Side-chain swaps in a minibinder against aminoglycoside 6'-N-acetyltransferase I

The target, aminoglycoside 6'-N-acetyltransferase I from Actinomycetes: MANRLGKFVIRRARAEDLDALHAMQDAAGHPRWGGDALQSSGHRVVQVALLGGALVGAGKTHLHREPDGPAPAGHYLGGVVVHPRFRRQGVGAGLTLARLDWIWERAESAYYFTNERNTASLRMHSRLGFAEIARRPSFHGVPADDPLSQLVLFRAAR

The starting design, an 87-residue helical minibinder: MSKEFKELLKLVKEMGKEKKQIQKNMGVDPDGELFEKAIKDASPETLKKFLREMVKSFKGYLDSVDNDEEKKSLKKHIKKAEKLLKK

The predicted pose of the binder on its target:
């Protein structure tokens, strides 16, 4: 029986992680990322969380090269997914911190946006120094839940 | 309902599913039922408004796509929607 309180490790994704990543995403009801998403570069990082060698989470960044109104060009925190059976063990926060470390090596600002109703995400990122800079129905082609709701855009400084 | 209305509603539903995928890929957790409720009793004009908004969103998202199959799907939906909106 797996140790649910064991320590997890975060590292950059590798091509051989793809099948395990897809299995974890399926278990979480999350869309699968393509194989190209596992290749880190100077413009993005994909990181995985492992517990006892099992892939239990993943997170990525995205570089928006052009501004979109009040949303700056720059490095954004992208999607994070954690296996449902391993939630509330710090995996999501660990993936966020690791992605921020990667961004801090190359930028003075990090950004993210989320649905205005996602109070858990808002609370976690506020603790990391993110401050609201804008609200809009969409940023960089990503829409809010419906036409009457907004995304909230946040910025953190290094 | 008319054949044209059924085609419009079907496309709005297909693109709504892809909208949720965009949200999840970019770290925006969708409320799985808000969009479905918004379209349930929507008029054809309201559905066309949603379709125009999703076309704009999908076009803006193309530079962010990290999956070739998703890129093909987005382009296919944009093309179908633009064609339907010209009618």

The site on the target comprised strands bearing Lys60, His62, Gly79 and Phe113 to Asn115, a loop around Pro31, and a longer loop through Gly141, Val142, Pro143 and Asp145. The binder met it mainly with helix 1 and the following loop, supported by helices 2 and 3.

All structures and binding effects described here came from calculation, and none from experiment. Each mutant was built on the working design, the best so far, and compared with it. Residues belong to the binder unless labelled as the target's.

Mutant 1. The swaps p.Ser64Tyr and p.Glu70Gln were made together. Ser64 in helix 3 had grazed target His62 and His64, while Glu70 in helix 4 had no lasting partner. The mutant was predicted to bind worse. Tyr64 lay against target His64 and His140, and Gln70 stayed unengaged. The added packing did not explain the loss, which could not be assigned to either swap.

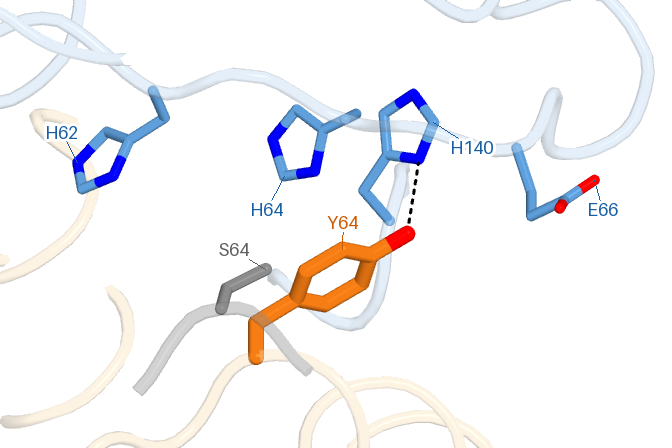
The p.Ser64Tyr swap near target His62, His64 and His140, with the old side chain gray, the new one orange and target residues blue. In every panel, a dashed line is a polar contact in that particular model; the description keeps to bonds found in a majority of the models.

Mutant 2. In the loop after helix 1, p.Asp29Pro replaced a residue that only brushed target Asn115, Asn118 and Asp145. This was predicted to impair binding greatly, and no reliable bound arrangement emerged. Proline restricts the backbone and removes its amide hydrogen, so the loop may have been altered in this sequence context.

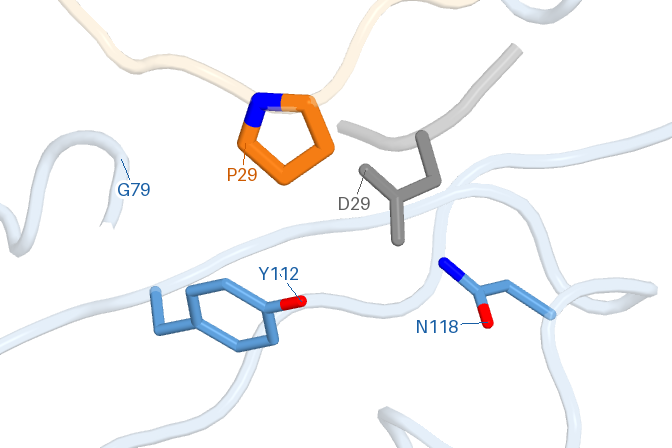
The p.Asp29Pro swap near target Gly79, Tyr112 and Asn118.

Mutant 3. Here p.Asp29Pro was combined with p.Ser64Tyr, replacing two light contacts: Asp29 near target Asn115, Asn118 and Asp145, and Ser64 near target His62 and His64. The pair was predicted to bind far worse, with its placement uncertain. The tyrosine thus did not rescue the proline mutant.

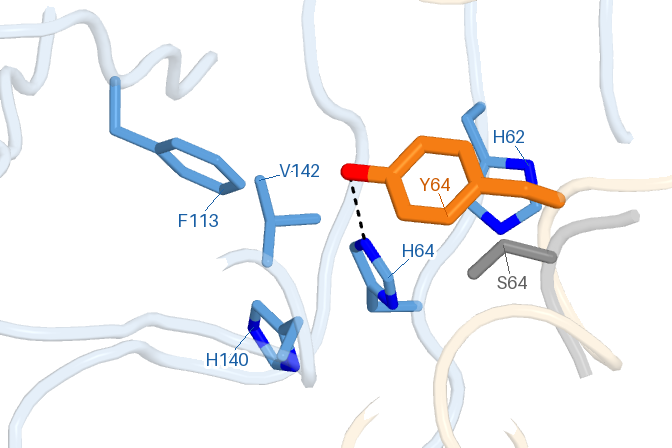
The p.Ser64Tyr swap near target His62, His64 and His140.

Mutant 4. This mutant carried p.Tyr61Gln and p.Asp66Tyr. Tyr61 in helix 3 had rested on target Gly141, and Asp66, in the next loop, had touched target Ala37 and formed salt bridges with target Arg44 and Lys60. Binding was predicted to be worse. Gln61 kept the glycine contact and hydrogen-bonded to the backbone of target His140, while Tyr66 merely leaned on target Arg44. Losing both salt bridges was a plausible cost, though the swaps were not separated.

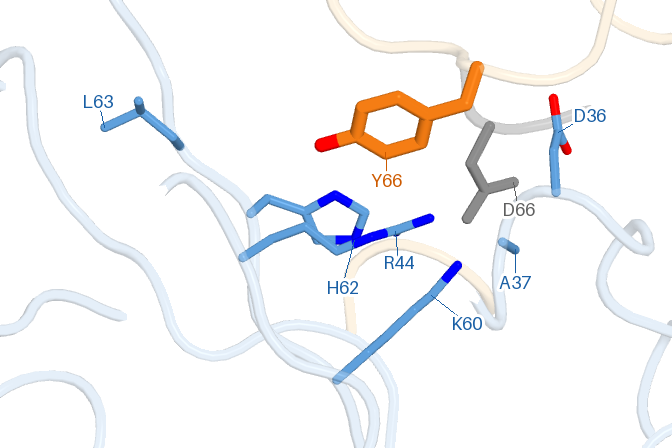
The p.Asp66Tyr swap near target Ala37, Arg44 and Lys60.

Mutant 5. The swap p.Phe35Tyr added a hydroxyl to a helix 2 ring that scarcely reached target Asp145. It was predicted to impair binding severely, and the binder could not be placed with confidence. So faint a contact explained little; the hydroxyl may have disturbed the binder's own packing.

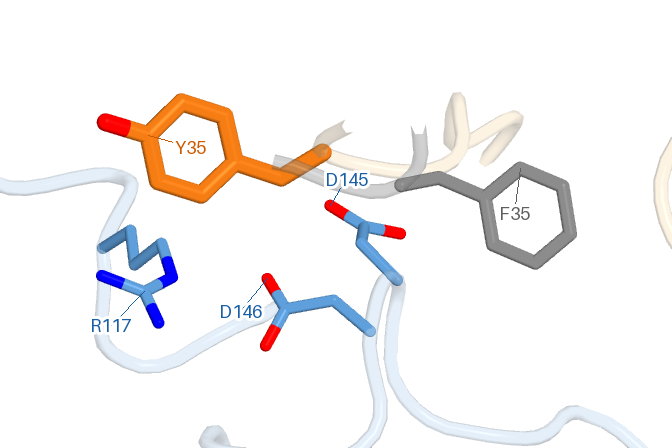
The p.Phe35Tyr swap near target Arg117, Asp145 and Asp146.

Mutant 6. Next, p.Lys19Arg accompanied p.Asp29Pro. Lys19 in helix 1 had lain against target Pro143 and hydrogen-bonded to the backbone of target Asp145, while Asp29 had skimmed target Asn115, Asn118 and Asp145. The mutant was predicted to bind better and became the working design. Arg19 stayed on target Pro143 but bonded to the backbone of target Ala144. The Pro29 backbone bonded to target Asn115, and Gln23 lost its bond to target Asp145. Since the proline had fared badly without it, arginine probably helped, perhaps by anchoring the target loop differently, but it was never tried alone.

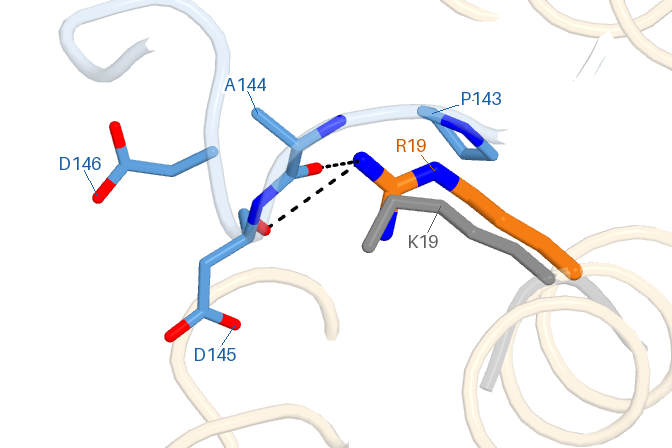
The p.Lys19Arg swap near target Pro143, Ala144 and Asp145.

Mutant 7. The swaps p.Met26Glu and p.Ser57Asp introduced two acids. Met26 in helix 1 had packed against target His62 and Val142, and Ser57 in helix 3 had hydrogen-bonded to the backbone of target Gly141. Together they were predicted to improve binding, and both were carried forward. Glu26 kept the valine contact while forming a salt bridge with target Lys60 and a hydrogen bond with target His62. Asp57 bonded to target Ser138 and rested on target Gly141. Elsewhere, Phe35 reached target Pro147 and Tyr61 reached target Val142. Both carboxylates had found polar partners, so either or both could have supplied the gain.

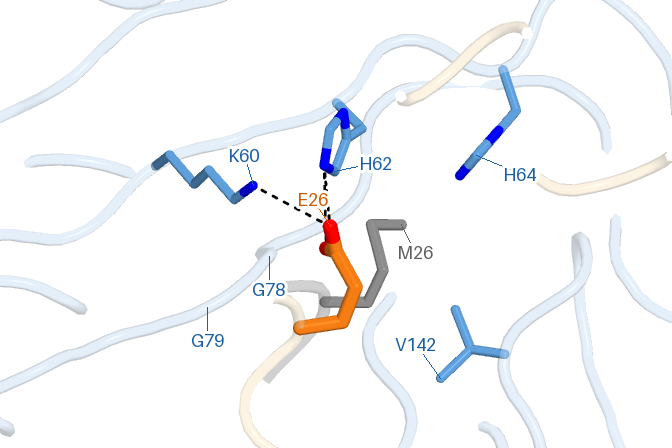
The p.Met26Glu swap near target Lys60, His62 and Val142.

Mutant 8. Two helix 1 side chains were shortened by p.Gln23Asn and p.Glu26Asp. Gln23 had sat on target Pro143 and bonded to the backbone of target Pro143 and Ala144, while Glu26 had engaged target Lys60, His62 and Val142. The mutant was predicted to bind far worse and had no dependable docking position. The functional groups were unchanged, which suggested that reach mattered at one or both positions.

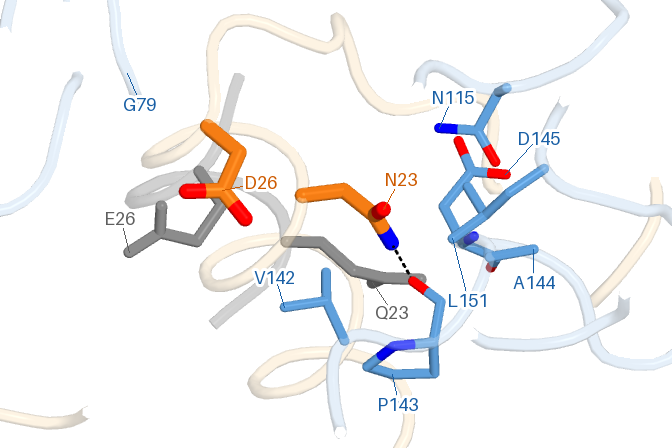
The p.Gln23Asn and p.Glu26Asp swaps near target Gly79, Val142, Pro143 and Ala144.

Mutant 9. On its own, p.Glu26Asp took one methylene from the side chain linking target Lys60, His62 and Val142. This too was predicted to impair binding greatly, leaving the complex uncertain. Negative charge alone was evidently insufficient, and aspartate was probably too short for the same partners. This swap could account for the previous result, so the effect of Asn23 remained unknown.

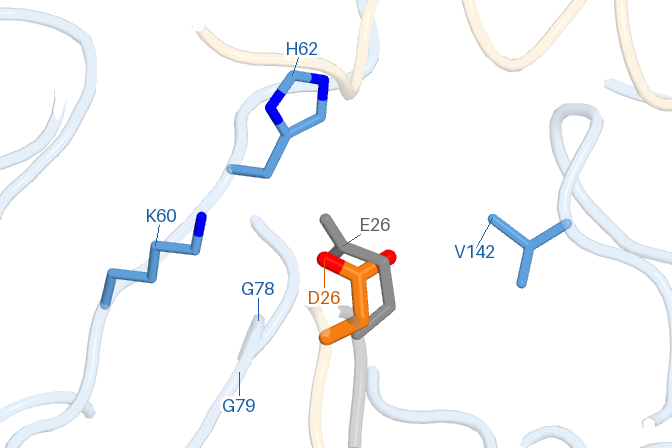
The p.Glu26Asp swap near target Lys60, His62 and Val142.

Mutant 10. The swap p.Glu70Gln neutralized a helix 4 residue with no persistent target contact. The mutant was predicted to bind far worse, without a trustworthy placement. Interface contacts offered no explanation, although an effect on the binder's fold or overall charge was possible.

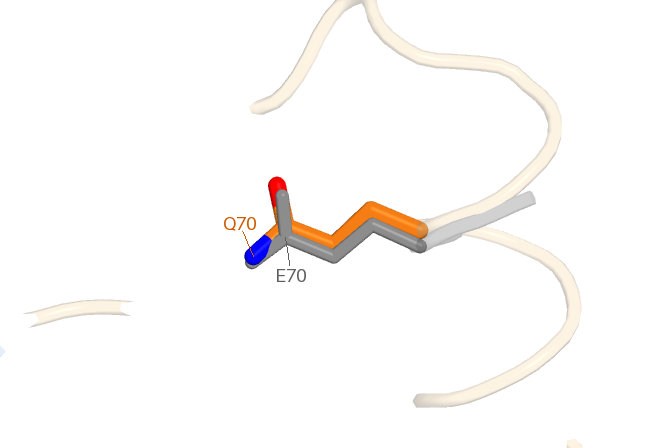
The p.Glu70Gln swap, laid onto the earlier design's pose, with no target residue close enough to draw.

Mutant 11. In helix 1, p.Lys24Leu replaced a residue that lay on target Pro31 and bonded through its backbone to target His30. A large impairment of binding was predicted. The binder shifted, putting Leu24 against target His62 and Val142, the partners of Glu26 in the working design. Gln21 left target Pro31, and Gln23 exchanged its packing on target Pro143 and bond to target Ala144 for contacts with target Trp33 and Lys60. Leucine may have sought a more enclosed spot and drawn the helix out of position.

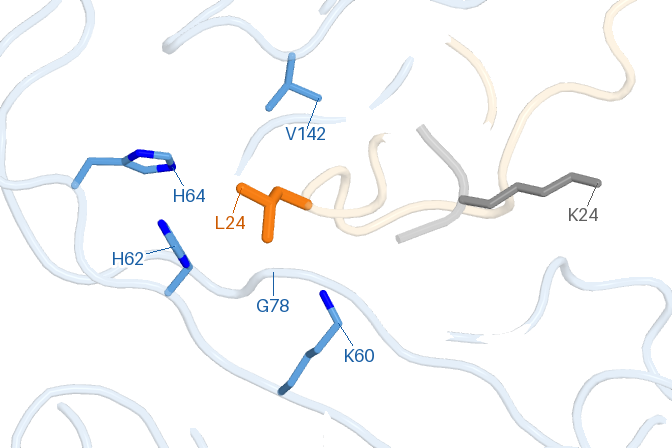
The p.Lys24Leu swap near target His62 and Val142, with the old binder laid onto the new pose.

Mutant 12. The swaps p.Arg19Met and p.Ile22Phe both fell in helix 1, where Arg19 had held target Pro143 and Ala144, and Ile22 had touched target Val142. The pair was predicted to bind much worse, and no convincing complex formed. Methionine could not donate the arginine's hydrogen bond, and phenylalanine may have crowded the target loop; either could have been responsible.

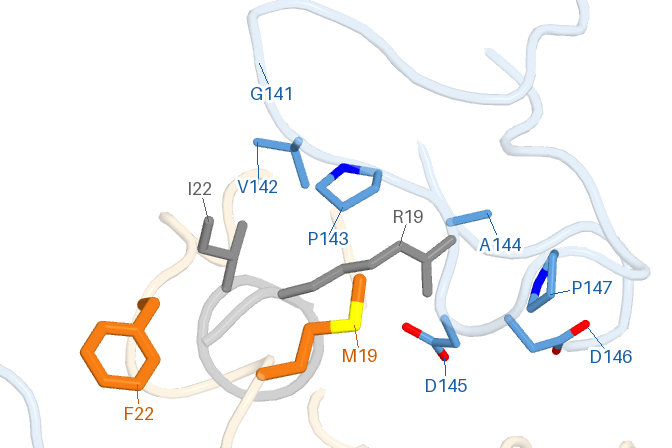
The p.Arg19Met and p.Ile22Phe swaps near target Val142, Pro143 and Ala144.

Mutant 13. Two charges were removed by p.Lys56Ser and p.Asp66Ser. Lys56 in helix 3 had sat near the like-charged target Arg136, while Asp66 had touched target Ala37 and paired with target Arg44. The swaps were predicted to impair binding heavily, and the binder's position was unresolved. Any relief of repulsion may have been outweighed by the lost salt bridge, consistent with mutant 4, though Asp66 was never changed alone.

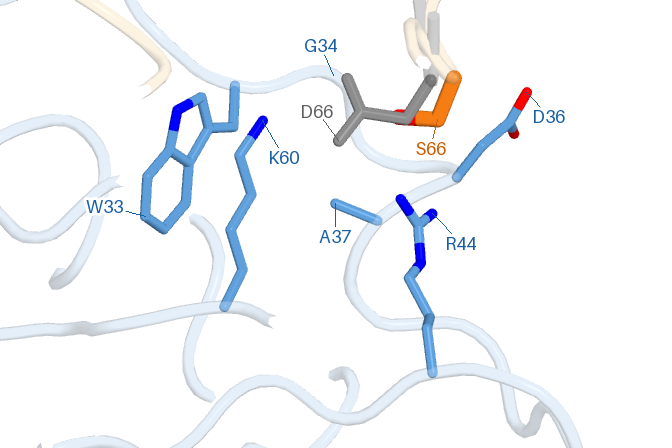
The p.Asp66Ser swap near target Ala37, Arg44 and Lys60, laid onto the earlier design's pose.

Mutant 14. With p.Tyr61Leu, a branched side chain replaced the helix 3 ring covering target Gly141 and Val142. The mutant was predicted to bind far worse and lacked a credible bound orientation. A flat ring may suit the exposed backbone at glycine better, which would also fit the result with Gln61.

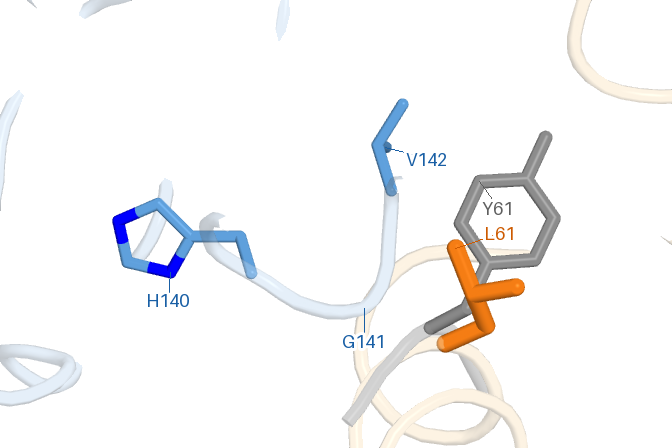
The p.Tyr61Leu swap near target His140, Gly141 and Val142, laid onto the earlier design's pose.

Mutant 15. The swaps p.Glu26Trp and p.Val28Ile added bulk. Glu26 had engaged target Lys60, His62 and Val142, while Val28 in the adjoining loop had packed against target Thr114 and Leu151 and bonded through its backbone to target Asn115. Binding was predicted to be much worse. Trp26 spread over target His62, His64, Gly78 and Val142 without the salt bridge or hydrogen bond, and Ile28 touched target Phe113 and Thr114. Both Ile28 and Pro29 lacked the earlier bonds to target Asn115, while Phe35 left target Pro147 and Asp66 left target Ala37. Bulk at either position may have pried these contacts apart.

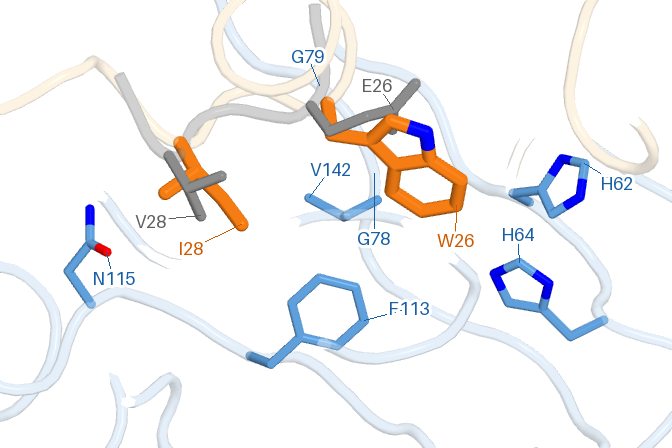
The p.Glu26Trp and p.Val28Ile swaps near target His62, His64, Phe113 and Val142.

Mutant 16. This time p.Ser64Tyr was made alone, at a serine that now rested on target His62. It was predicted to improve binding and joined the working design. Tyr64 packed against target His62, His64 and His140 and hydrogen-bonded to the backbone of the last. Asp66 regained its salt bridge with target Lys60 and Asn67 bonded to the backbone of target Arg32, although Tyr61 left target Val142. The ring probably filled space among the histidines that serine could not. In mutants 1 and 3, its companion swaps or the different background may have hidden this benefit.

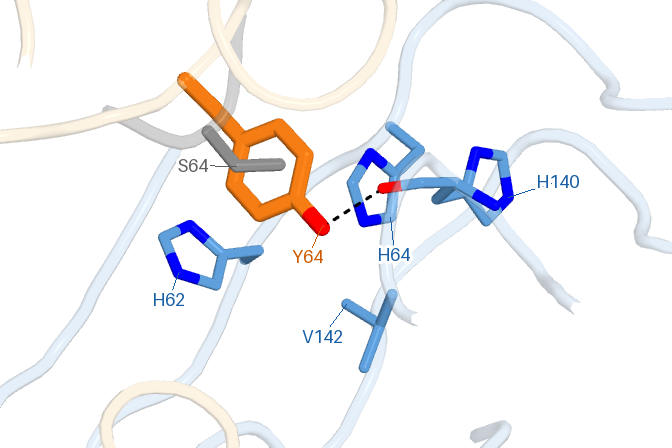
The p.Ser64Tyr swap near target His62, His64, His140 and Val142.

Mutant 17. The swap p.Phe5Lys put a charge early in helix 1, at a position with no regular target contact. The mutant was predicted to bind worse. Lys5 also stayed clear of the target, so the cause was presumably indirect, perhaps poorer packing within the binder.

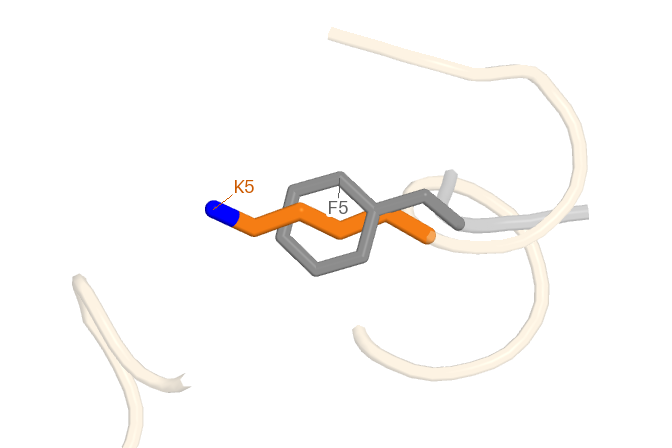
The p.Phe5Lys swap, with no target residue close enough to draw.

The best design overall was mutant 16, carrying p.Lys19Arg, p.Met26Glu, p.Asp29Pro, p.Ser57Asp and p.Ser64Tyr. It was predicted to bind far better than the starting design, with a confidently modelled interface.

Its sequence: MSKEFKELLKLVKEMGKERKQIQKNEGVPPDGELFEKAIKDASPETLKKFLREMVKDFKGYLDYVDNDEEKKSLKKHIKKAEKLLKK

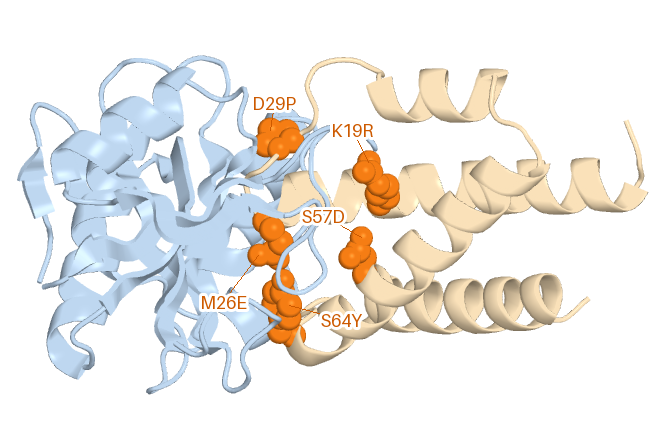
The whole final complex, with the target pale blue, the binder pale orange and side chains that differ from the start as orange spheres.

For this target, the predictions favored long hydrogen-bond donors, Arg19 and Gln23, along the backbone of target Pro143 and Ala144. They favored modest aliphatic groups nearby, with Ile22 on target Val142 and Val28 on target Phe113 and Thr114, and kept Lys24 on target Pro31. Position 26 did best with an acid long enough to reach target Lys60 and His62, introduced together with Asp57 facing target Ser138. Asp66 suited the basic patch at target Arg44 and Lys60. Aromatic rings served at position 64, among the target histidines, and at positions 35 and 50, against target Pro147.

The predictions argued against shortening Glu26, putting leucine at 24 or 61, or adding a hydroxyl to Phe35. Less certainly, because the swaps came in pairs, they disfavored extra bulk at 22, 26 and 28 and removing the charge at 19 or 66. Pro29 was favored only alongside Arg19, and even Phe5 and Glu70, which made no steady target contact, were best left unchanged.